The target is a DUF6973 domain-containing protein from Christiangramia, and the binder is a 75-residue minibinder.

Target sequence: MLIWNRLKSLNFRQILRLSKFFITRPLYIIPTYKATRRTLKICNTKFGKEHHLDNKANAFRHALWNFILCEAYFEISKSVEKALFQSKRITDLHEDLFPNSAPARLMDLHNNKVGRTLFNMDNQLEIVNHLELMMENARKLAPFPEVKNSDTYLVYLED

Starting binder, the first working design: MTDEELARFLREQIGEEGFEALANGEFADQAAMDRADNDPRSTIFGKMLYLAIQMSGTLKQQEELAAILRRYRDQ

The two are predicted to dock like this:
């Protein structure tokens, strides 16, 4: 689906949901913005346009984004649980607003969860270095719904 | 919303620098992102929407968006 057609067909209620979320949580606006900019700066520098393919670099970006969002939200709430919850809400909403193919959505949701799991395990982790190693060992997304992909590796669709 | 109305809405929210960056296909371009961030004509909503678009889609889908925005650049 073209991004333009998605913007045109964006459920007006979904745009209102995003706006309403931040209106009720104004302290999260700037941290979300800064975390997202930092994620893009890192990925643009490391991968150029490659992180816009459904590959290992894209997997890196999704995990990184969730980890950095968790860091930013943790500084507000001082709660790992709240940071995980808020990061999941925002990244799930983003995936709903800009849906891809079903396999790409599964890939993105998985890698989003990997980033949050890493934060839960060690919120002081040197995330960029860690994800570089995980990217090298990333696995293709399992095609069978009964076989659950582990939160211990990144997944991708294309080499 | 019509295509023209959507294009005008995007331009009003994202600002001229961000709109031009998208229309020029300047994805994964840090200098373009910095210009969009520093544009006083962008709203806070527009800055966040610009980043959401930058986080979205495949490279092909992003180039298709750019082509559409170029059609409305002079309107």
């Amino acid at each position: 689906m073209l991004i333009w057609n998605r913007l045109k067909s964006l459920n007006f209620r979904q745009i209102l949901r995003l706006s309403k979320f931040f209106i009720t949580r104004p302290l999260y606006i700037i941290p979300t913005y800064k975390a997202t900019r930092r994620t893009l700066k890192i990925c643009n520098t490391k991968f150029g346009k490659e992180h816009h393919l459904d590959n290992k670099a894209n997997a890196f970006r999704h995990a990184l984004w969730n980890f950095i969002l968790c860091e930013a939200y943790f500084e507000i709430s001082k709660s790992v649980e709240k940071a995980l919850f808020q990061s999941k809400r925002i990244t799930d909403l983003h995936e709903d607003l800009f849906p891809n193919s079903a396999p790409a959505r599964l890939m993105d949701l998985h890698n989003n969860k990997v980033g949050r799991t890493l934060f839960n395990m060690d919120n002081q982790l040197e995330i960029v270095n860690h994800l570089e190693l995980m990217m090298e060992n990333a696995r293709k997304l399992a095609p069978f719904p009964e076989v659950k992909n582990s939160d211990t590796y990144l997944v991708y669709l294309e080499d | 919303m019509t295509d023209e109305e959507l294009a005008r809405f995007l331009r009003e929210q994202i600002g001229e620098e961000g709109f031009e960056a998208l229309a020029n296909g300047e994805f994964a371009d840090q200098a373009a992102m910095d210009r969009a961030d520093n544009d006083p004509r962008s709203t806070i909503f527009g800055k966040m929407l610009y980043l959401a678009i930058q986080m979205s889609g495949t490279l092909k889908q992003q180039e298709e968006l750019a082509a559409i925005l170029r059609r409305y650049r002079d309107q």

Every structure and every effect described here was computed from modelled interfaces; none was measured in an experiment.

## Position 62

Is the interaction with the target likely to be reinforced by glutamine 62 to glutamate, on the binder's helix 5? No, it is likely left as is: the design is predicted to bind about as well as the starting one, which remains the working design. Binder Gln62 hydrogen-bonds to target His52 and rests against it, and Glu62 does both as well. The two side chains are nearly the same size, which probably explains why so little changes, even though one carries a negative charge.

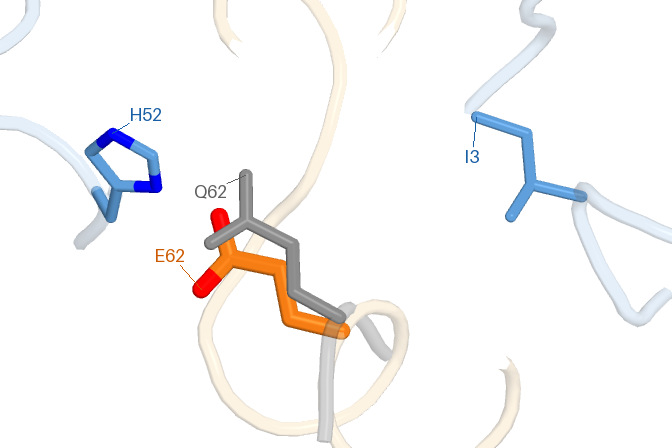
Close-up of glutamine 62 to glutamate, with the old side chain in gray, the new one in orange and target residues Ile3 and His52 in blue. The close-ups each come from a single predicted structure, whose polar contacts are dashed; the description keeps to bonds found in a majority of the models.

## Positions 28 and 68

If we swap in the variant with alanine 28 to tyrosine, in the loop before helix 3, and isoleucine 68 to leucine, on helix 5, does the binder hold onto the target any differently? Yes, it is predicted to lose some hold, so the working design stays unchanged. Ala28 sits against target Lys49; Tyr28 keeps that contact and adds His52. Leu68 keeps the old contact with target Trp4 and adds Met1. On paper both positions gain, so the contacts don't explain the loss, and the pair doesn't show which substitution is responsible.

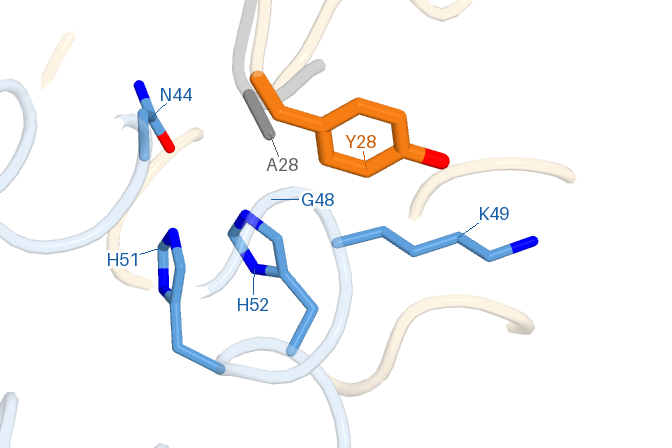
Close-up of alanine 28 to tyrosine, with target residues Asn44, Gly48, Lys49, His51 and His52.

## Positions 30 and 45

Do glutamine 30 to phenylalanine, on helix 3, and phenylalanine 45 to tyrosine, on helix 4, together favour or disfavour binding to the target? They are expected to disfavour it strongly, and neither is kept. Binder Gln30 lies along target Lys41; Phe30 covers Lys41 and also reaches Asn44 and Thr45. Position 45 goes from no steady contact to packing against target Phe22. Meanwhile, binder residues Asp3, Leu6 and Ile68 all come away from target Trp4. One possible factor is that phenylalanine is a poor match for the polar surface around Lys41 and Asn44, but the two substitutions were not separated.

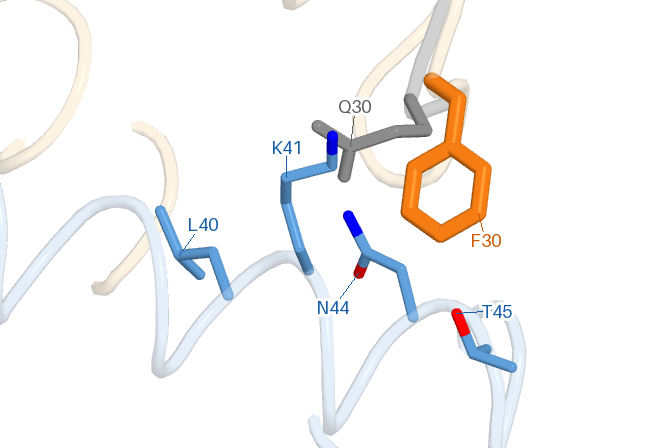
Close-up of glutamine 30 to phenylalanine, with target residues Leu40, Lys41, Asn44 and Thr45.

## Position 28 again

Is the interaction likely to be reinforced by alanine 28 to glycine, in the same loop as before? No, it is likely left as is, and the working design keeps its alanine. Ala28 packs against target Lys49, whereas Gly28 has no side chain to pack and is only loosely near Lys49 and its neighbours. Elsewhere, binder Gln30 gains a hydrogen bond to target Asn44, and the backbone of Met55 gains one to His94. Alanine's side chain is a single methyl group, so removing it probably costs little.

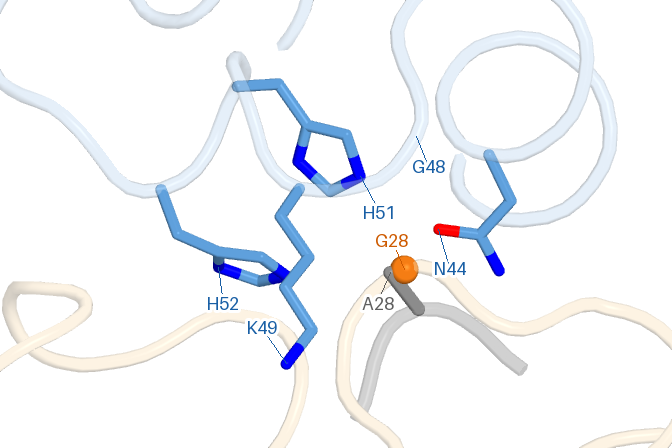
Close-up of alanine 28 to glycine, with target residues Asn44, Gly48, Lys49, His51 and His52.

## Positions 37 and 53

If we swap in the variant with aspartate 37 to asparagine, on helix 3, and isoleucine 53 to valine, on helix 4, does the binder hold on any differently? Not really; the prediction is about the same as before, and the working design stands. Binder Asp37 forms a salt bridge with target Arg37 and a hydrogen bond to Tyr33. Asn37 has no charge and keeps only its packing on Arg37. Ile53 grazes target Leu7, and Val53 makes no steady contact. It seems that the salt bridge can go without a clear penalty, although a paired test could hide a small one.

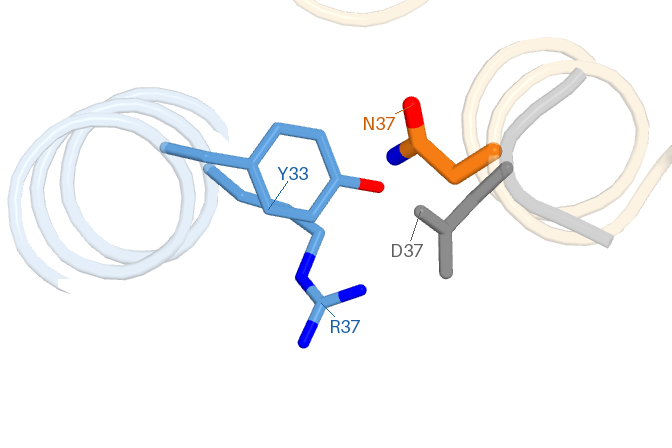
Close-up of aspartate 37 to asparagine, with target residues Tyr33 and Arg37.

## Positions 6 and 10

Do leucine 6 to alanine and leucine 10 to phenylalanine, both on helix 1, favour or disfavour binding? By prediction they do neither, so the working design does not change. Binder Leu6 packs against target Trp4, Leu7 and Lys8; the smaller Ala6 keeps Trp4 and Lys8 but gives up Leu7. Leu10 has only slight contact with Trp4 and Leu7, while Phe10 settles firmly on Leu7. The larger side chain at 10 may make up for the smaller one at 6, though the pair alone can't confirm it.

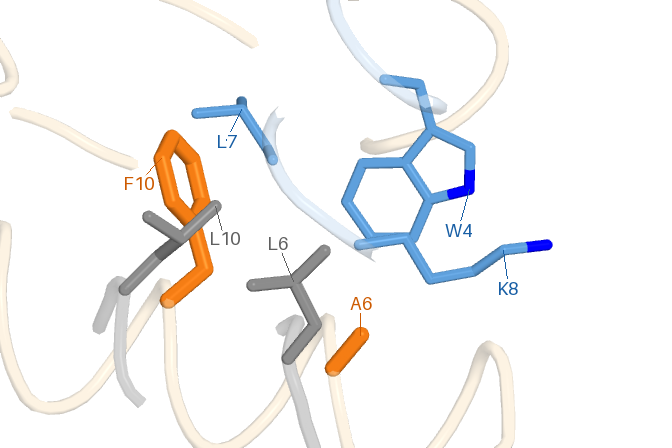
Close-up of leucine 6 to alanine and leucine 10 to phenylalanine, with target residues Trp4, Leu7 and Lys8.

## Position 27

Is the interaction likely to be reinforced by phenylalanine 27 to threonine, in the loop before helix 3? Yes, it is likely reinforced, and the threonine is carried forward into a new working design. Binder Phe27 makes only glancing contact with target Lys49, whereas Thr27 packs against His52. The backbone of Gly57 also gains a hydrogen bond to His52, while Gln62 gives up its own contacts there. A plausible reason is that a small, polar side chain suits this polar patch better than a large greasy ring with little to pack against.

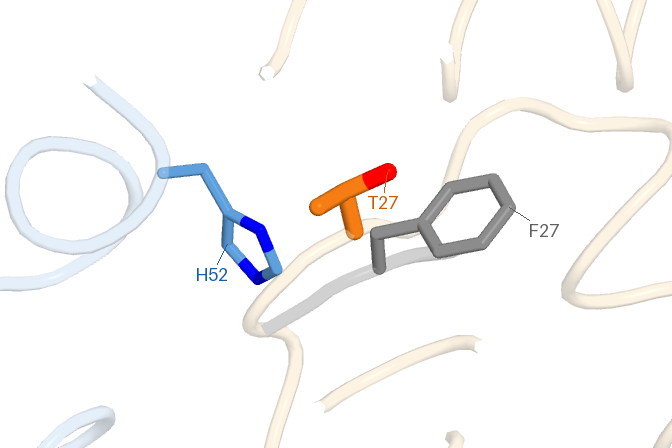
Close-up of phenylalanine 27 to threonine, with target residue His52.

## Position 59

If we swap in the leucine 59 to isoleucine variant, on helix 5, does the binder hold onto the target any differently? Not really; it is predicted to perform the same, and leucine stays in the working design. Leu59 packs on target Lys49, His52 and Leu53, and its backbone hydrogen-bonds with the backbone of His52. Ile59 keeps every one of these contacts. The two side chains have the same size and are equally nonpolar, so a near tie is what one would expect.

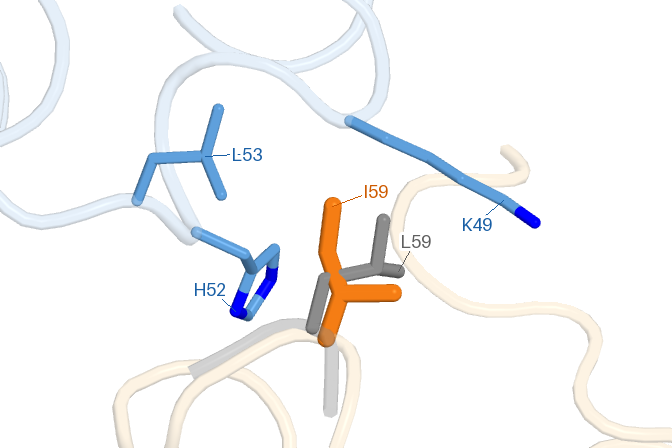
Close-up of leucine 59 to isoleucine, with target residues Lys49, His52 and Leu53.

## Position 30 again

Does glutamine 30 to glutamate, on helix 3, favour or disfavour binding? It is predicted to do neither, and the working design keeps glutamine. Gln30 now packs on target Lys41 and hydrogen-bonds to Asn44. Glu30 retains both contacts and adds a salt bridge with target Arg37. At the same time, binder Asp37 loses its packing on that same arginine. The new charge pairing may therefore be largely offset by what its neighbour gives up.

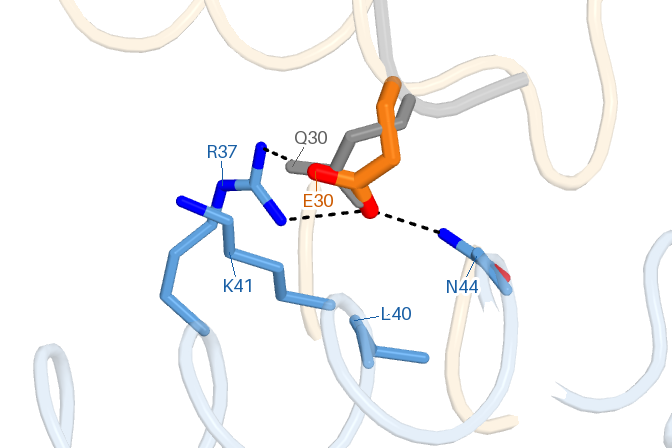
Close-up of glutamine 30 to glutamate, with target residues Arg37, Leu40, Lys41 and Asn44.

## Positions 54 and 57

Is the interaction likely to be reinforced by glutamine 54 to asparagine, near the end of helix 4, together with glycine 57 to methionine, in the loop that follows? No, it is likely undermined, and both substitutions are dropped. Gln54 packs on target Leu40, and Asn54 still does. In the working design, the backbones of both 54 and 57 hydrogen-bond to target His52, and both bonds disappear. Met57 gains packing on Ile3, Leu7 and Phe98, but Thr27 also comes away from His52. Losing those polar links probably outweighs the new greasy contacts, with the blame unassigned between the two.

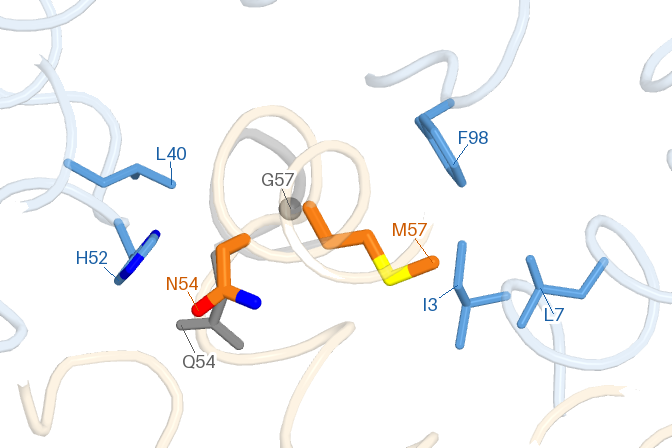
Close-up of glutamine 54 to asparagine and glycine 57 to methionine, with target residues Ile3, Leu7, Leu40, His52 and Phe98.

## Position 28 in the new background

If we swap in alanine 28 to glycine once more, now beside Thr27, does the binder hold on any differently? Not really; the prediction again comes out about the same, and alanine stays. Ala28 packs on target Gly48 and Lys49, while Gly28 merely lies close to them. Farther away, binder Asp3 and Leu6 lose contact with target Trp4. As before, the methyl group seems to contribute little.

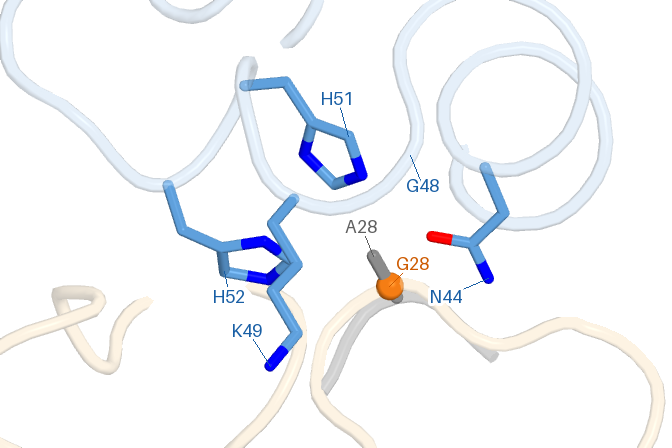
Close-up of alanine 28 to glycine beside Thr27, with target residues Asn44, Gly48, Lys49, His51 and His52.

## Positions 30 and 54

Do glutamine 30 to threonine, on helix 3, and glutamine 54 to aspartate, on helix 4, favour or disfavour binding? Together they are predicted to disfavour it strongly, and the working design is unchanged. Gln30 packs on target Lys41 and hydrogen-bonds to Asn44; Thr30 keeps only faint contact with either. Asp54 still packs on Leu40 and hydrogen-bonds to Asn44 and His52, but the backbone bond from position 54 to His52 is gone. Threonine's shorter reach may be part of the problem, but the pair leaves each share unknown.

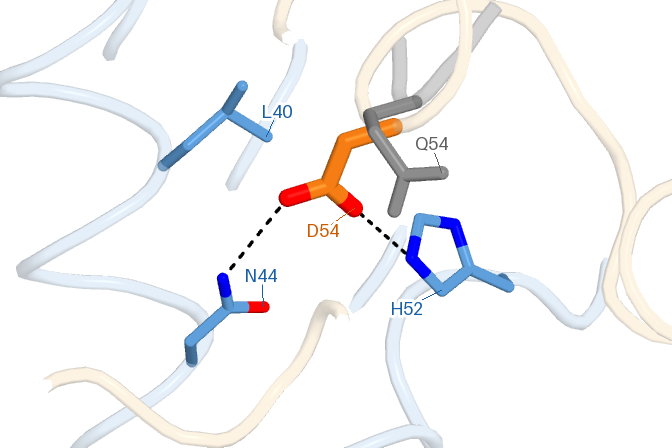
Close-up of glutamine 54 to aspartate, with target residues Leu40, Asn44 and His52.

## Positions 45 and 51

Is the interaction likely to be reinforced by phenylalanine 45 to glutamate and leucine 51 to glutamine, both on helix 4? Yes, it is likely reinforced, and both substitutions enter the new working design. Position 45 has little to do with the target either way: Phe45 makes no steady contact, and Glu45 just brushes Ile29. Leu51 packs on target Tyr33, Thr36, Arg37 and Leu40. Gln51 keeps all but Arg37, and its side chain adds a hydrogen bond to the backbone of Tyr33. Binder Met1 and Phe9 also move onto target Phe12. Glutamine's ability to pack and hydrogen-bond at once may help, but the gain belongs to the pair.

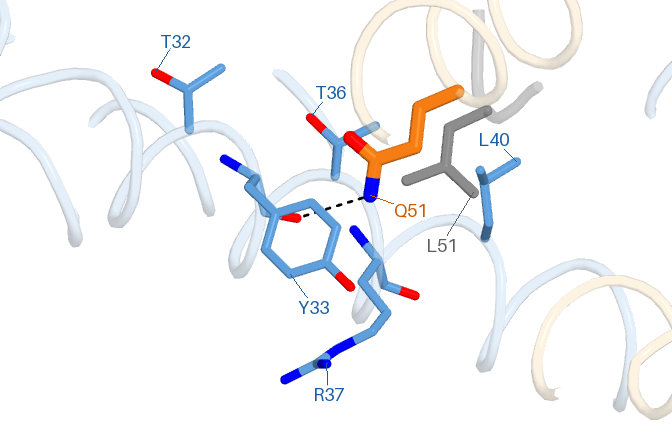
Close-up of leucine 51 to glutamine, with target residues Thr32, Tyr33, Thr36, Arg37 and Leu40.

## Positions 48 and 53

If we swap in methionine 48 to tyrosine and isoleucine 53 to methionine, both on helix 4, does the binder hold on any differently? Yes, it is predicted to lose hold, so neither is kept. Met48 packs on target Phe22, Ile29, Thr32 and Tyr33; Tyr48 keeps them all and adds a hydrogen bond to His94. Met53 keeps Ile53's contact with Phe98 and adds Leu10. However, the hydrogen bond from Gln51 to the backbone of Tyr33 disappears, which may be where the cost lies.

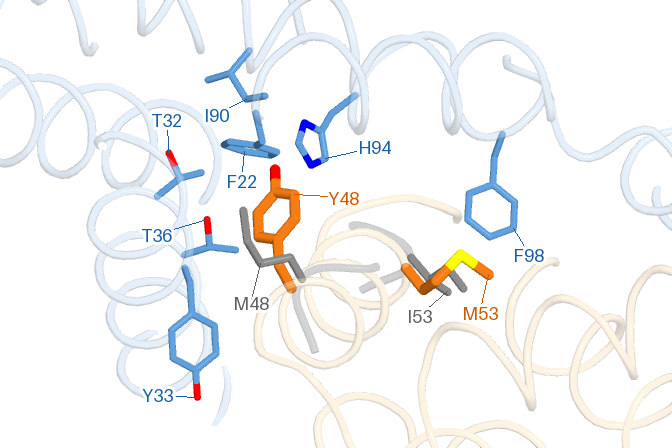
Close-up of methionine 48 to tyrosine and isoleucine 53 to methionine, with target residues including Phe22, Tyr33, His94 and Phe98.

## Position 56

Does serine 56 to glutamine, at the end of helix 4, favour or disfavour binding? The prediction is that it does neither, and serine remains. The side chain of Ser56 hydrogen-bonds to the backbone of target His94 and packs on Leu97 and Phe98. Gln56 gives up the hydrogen bond but packs on all three residues. The longer side chain's extra packing may roughly balance the lost bond.

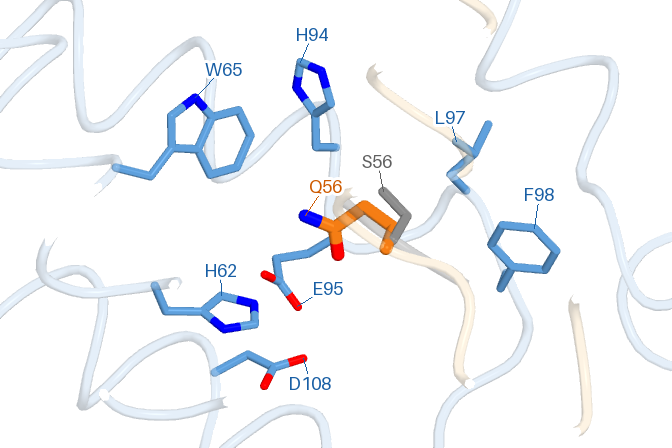
Close-up of serine 56 to glutamine, with target residues including His94, Leu97 and Phe98.

## Positions 49 and 62

Is the interaction likely to be reinforced by leucine 49 to arginine, on helix 4, with glutamine 62 to phenylalanine, on helix 5? No, it is likely badly undermined, and the working design stays as it was. Leu49 packs on target Ile15, while Gln62 has only a light touch on His52. The model can't place this variant reliably on the target, so its new contacts can't be read. A charged arginine facing nonpolar Ile15 is a likely contributor, though the effect of Phe62 was not isolated.

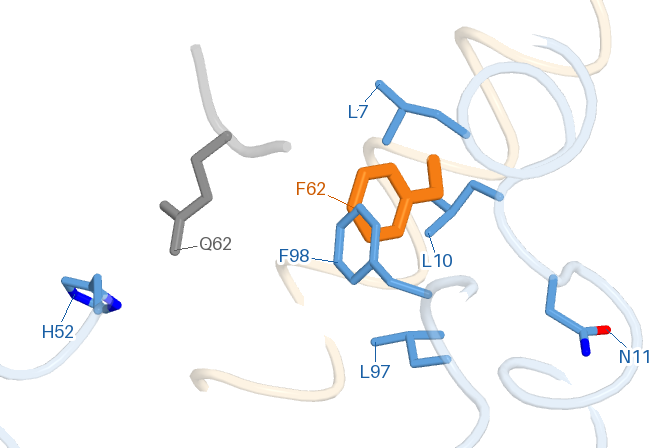
Close-up of glutamine 62 to phenylalanine, with the variant laid onto the earlier design's pose and target residues including Leu10, His52 and Phe98.

## Position 37 again

If we swap in the aspartate 37 to serine variant, on helix 3, does the binder hold onto the target any differently? Not really; the predicted binding is about the same, and aspartate stays. Asp37 hydrogen-bonds to target Tyr33 and packs on Arg37, while the shorter, uncharged Ser37 is only in their vicinity. This substitution came alone, so it suggests more directly that the aspartate's contacts add little to the predicted binding.

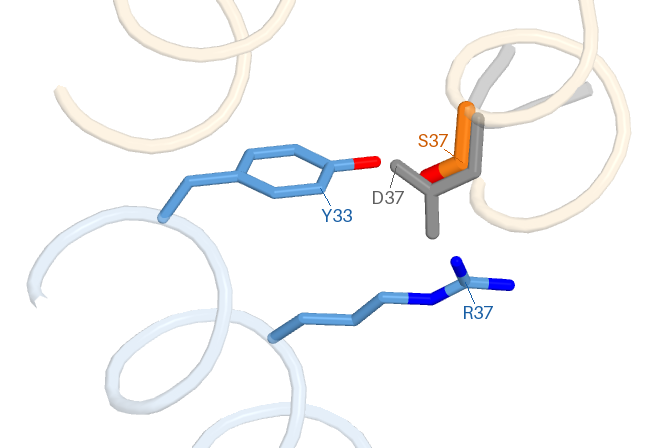
Close-up of aspartate 37 to serine, with target residues Tyr33 and Arg37.

## Positions 37 and 55

Do aspartate 37 to lysine, on helix 3, and methionine 55 to serine, on helix 4, favour or disfavour binding? They are predicted to disfavour it strongly, and both are rejected. Met55 packs on target Thr36, Leu40, Arg61 and Trp65, and its backbone hydrogen-bonds to Arg61. No trustworthy placement emerges for the variant, so there are no new contacts to compare. Serine is much too small to fill methionine's place among those residues, which may explain part of the loss; how much Lys37 adds is unknown.

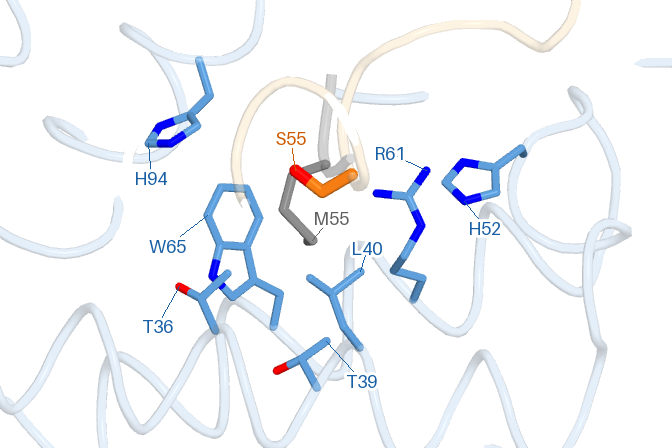
Close-up of methionine 55 to serine, with the variant laid onto the earlier design's pose and target residues including Thr36, Leu40, Arg61 and Trp65.

## Position 61

Is the interaction likely to be reinforced by glutamine 61 to alanine, on helix 5? No, it is likely undermined, and glutamine is kept. The side chain of Gln61 hydrogen-bonds to the backbone of target Pro99 and packs on Phe98. Ala61 shifts to Ile3 and Trp4, with a backbone hydrogen bond to Trp4. Binder Met1 and Phe9 also leave target Phe12. Alanine's side chain can't form a hydrogen bond, which probably accounts for some of the loss.

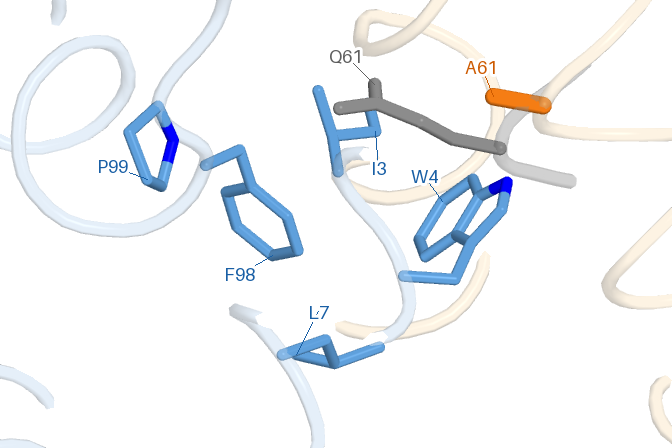
Close-up of glutamine 61 to alanine, with target residues Ile3, Trp4, Leu7, Phe98 and Pro99.

## The overall best

The best design overall carries phenylalanine 27 to threonine, phenylalanine 45 to glutamate and leucine 51 to glutamine. It is predicted to bind better than the starting design.

Final binder sequence: MTDEELARFLREQIGEEGFEALANGETADQAAMDRADNDPRSTIEGKMLYQAIQMSGTLKQQEELAAILRRYRDQ

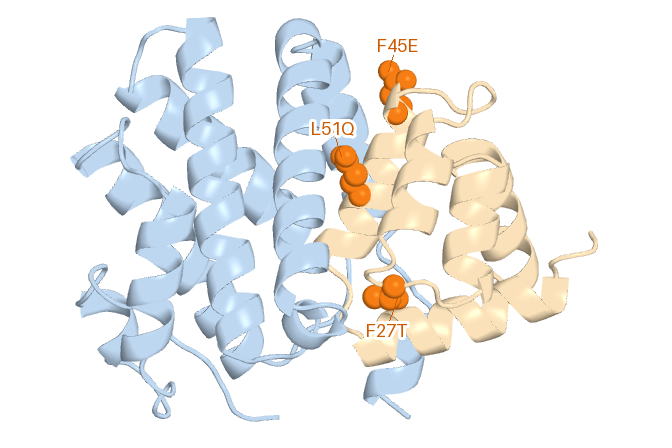
The whole final complex, with the target in pale blue, the binder in pale orange and the side chains that differ from the start as orange spheres.

## What this target wants from a binder

The predictions favor a binder whose helix 4 carries much of the interface. Nonpolar side chains suit positions 48, 49 and 55, where Met48, Leu49 and Met55 pack among target residues such as Phe22, Ile15 and Trp65. The variants that changed them all lost ground, though always in pairs. Position 51 appears to suit glutamine, which packs and also reaches the backbone of Tyr33, but its gain came together with Glu45.

Around target His52, a small polar threonine at 27 is favored over phenylalanine, and this was tested alone. Gln61 is also worth keeping, since alanine by itself weakens the predicted binding. At position 30, glutamine and glutamate do equally well, while phenylalanine and threonine appeared only in losing pairs. Gln54 is best left alone on similar, equally paired evidence.

Other positions are forgiving. Alanine or glycine serves at 28, leucine or isoleucine at 59, and serine or glutamine at 56. Position 37 tolerates the loss of its negative charge. What to avoid, with the doubt that paired tests leave, is arginine at 49, serine at 55, lysine at 37, and bulky aromatic rings at 28, 30 and 62.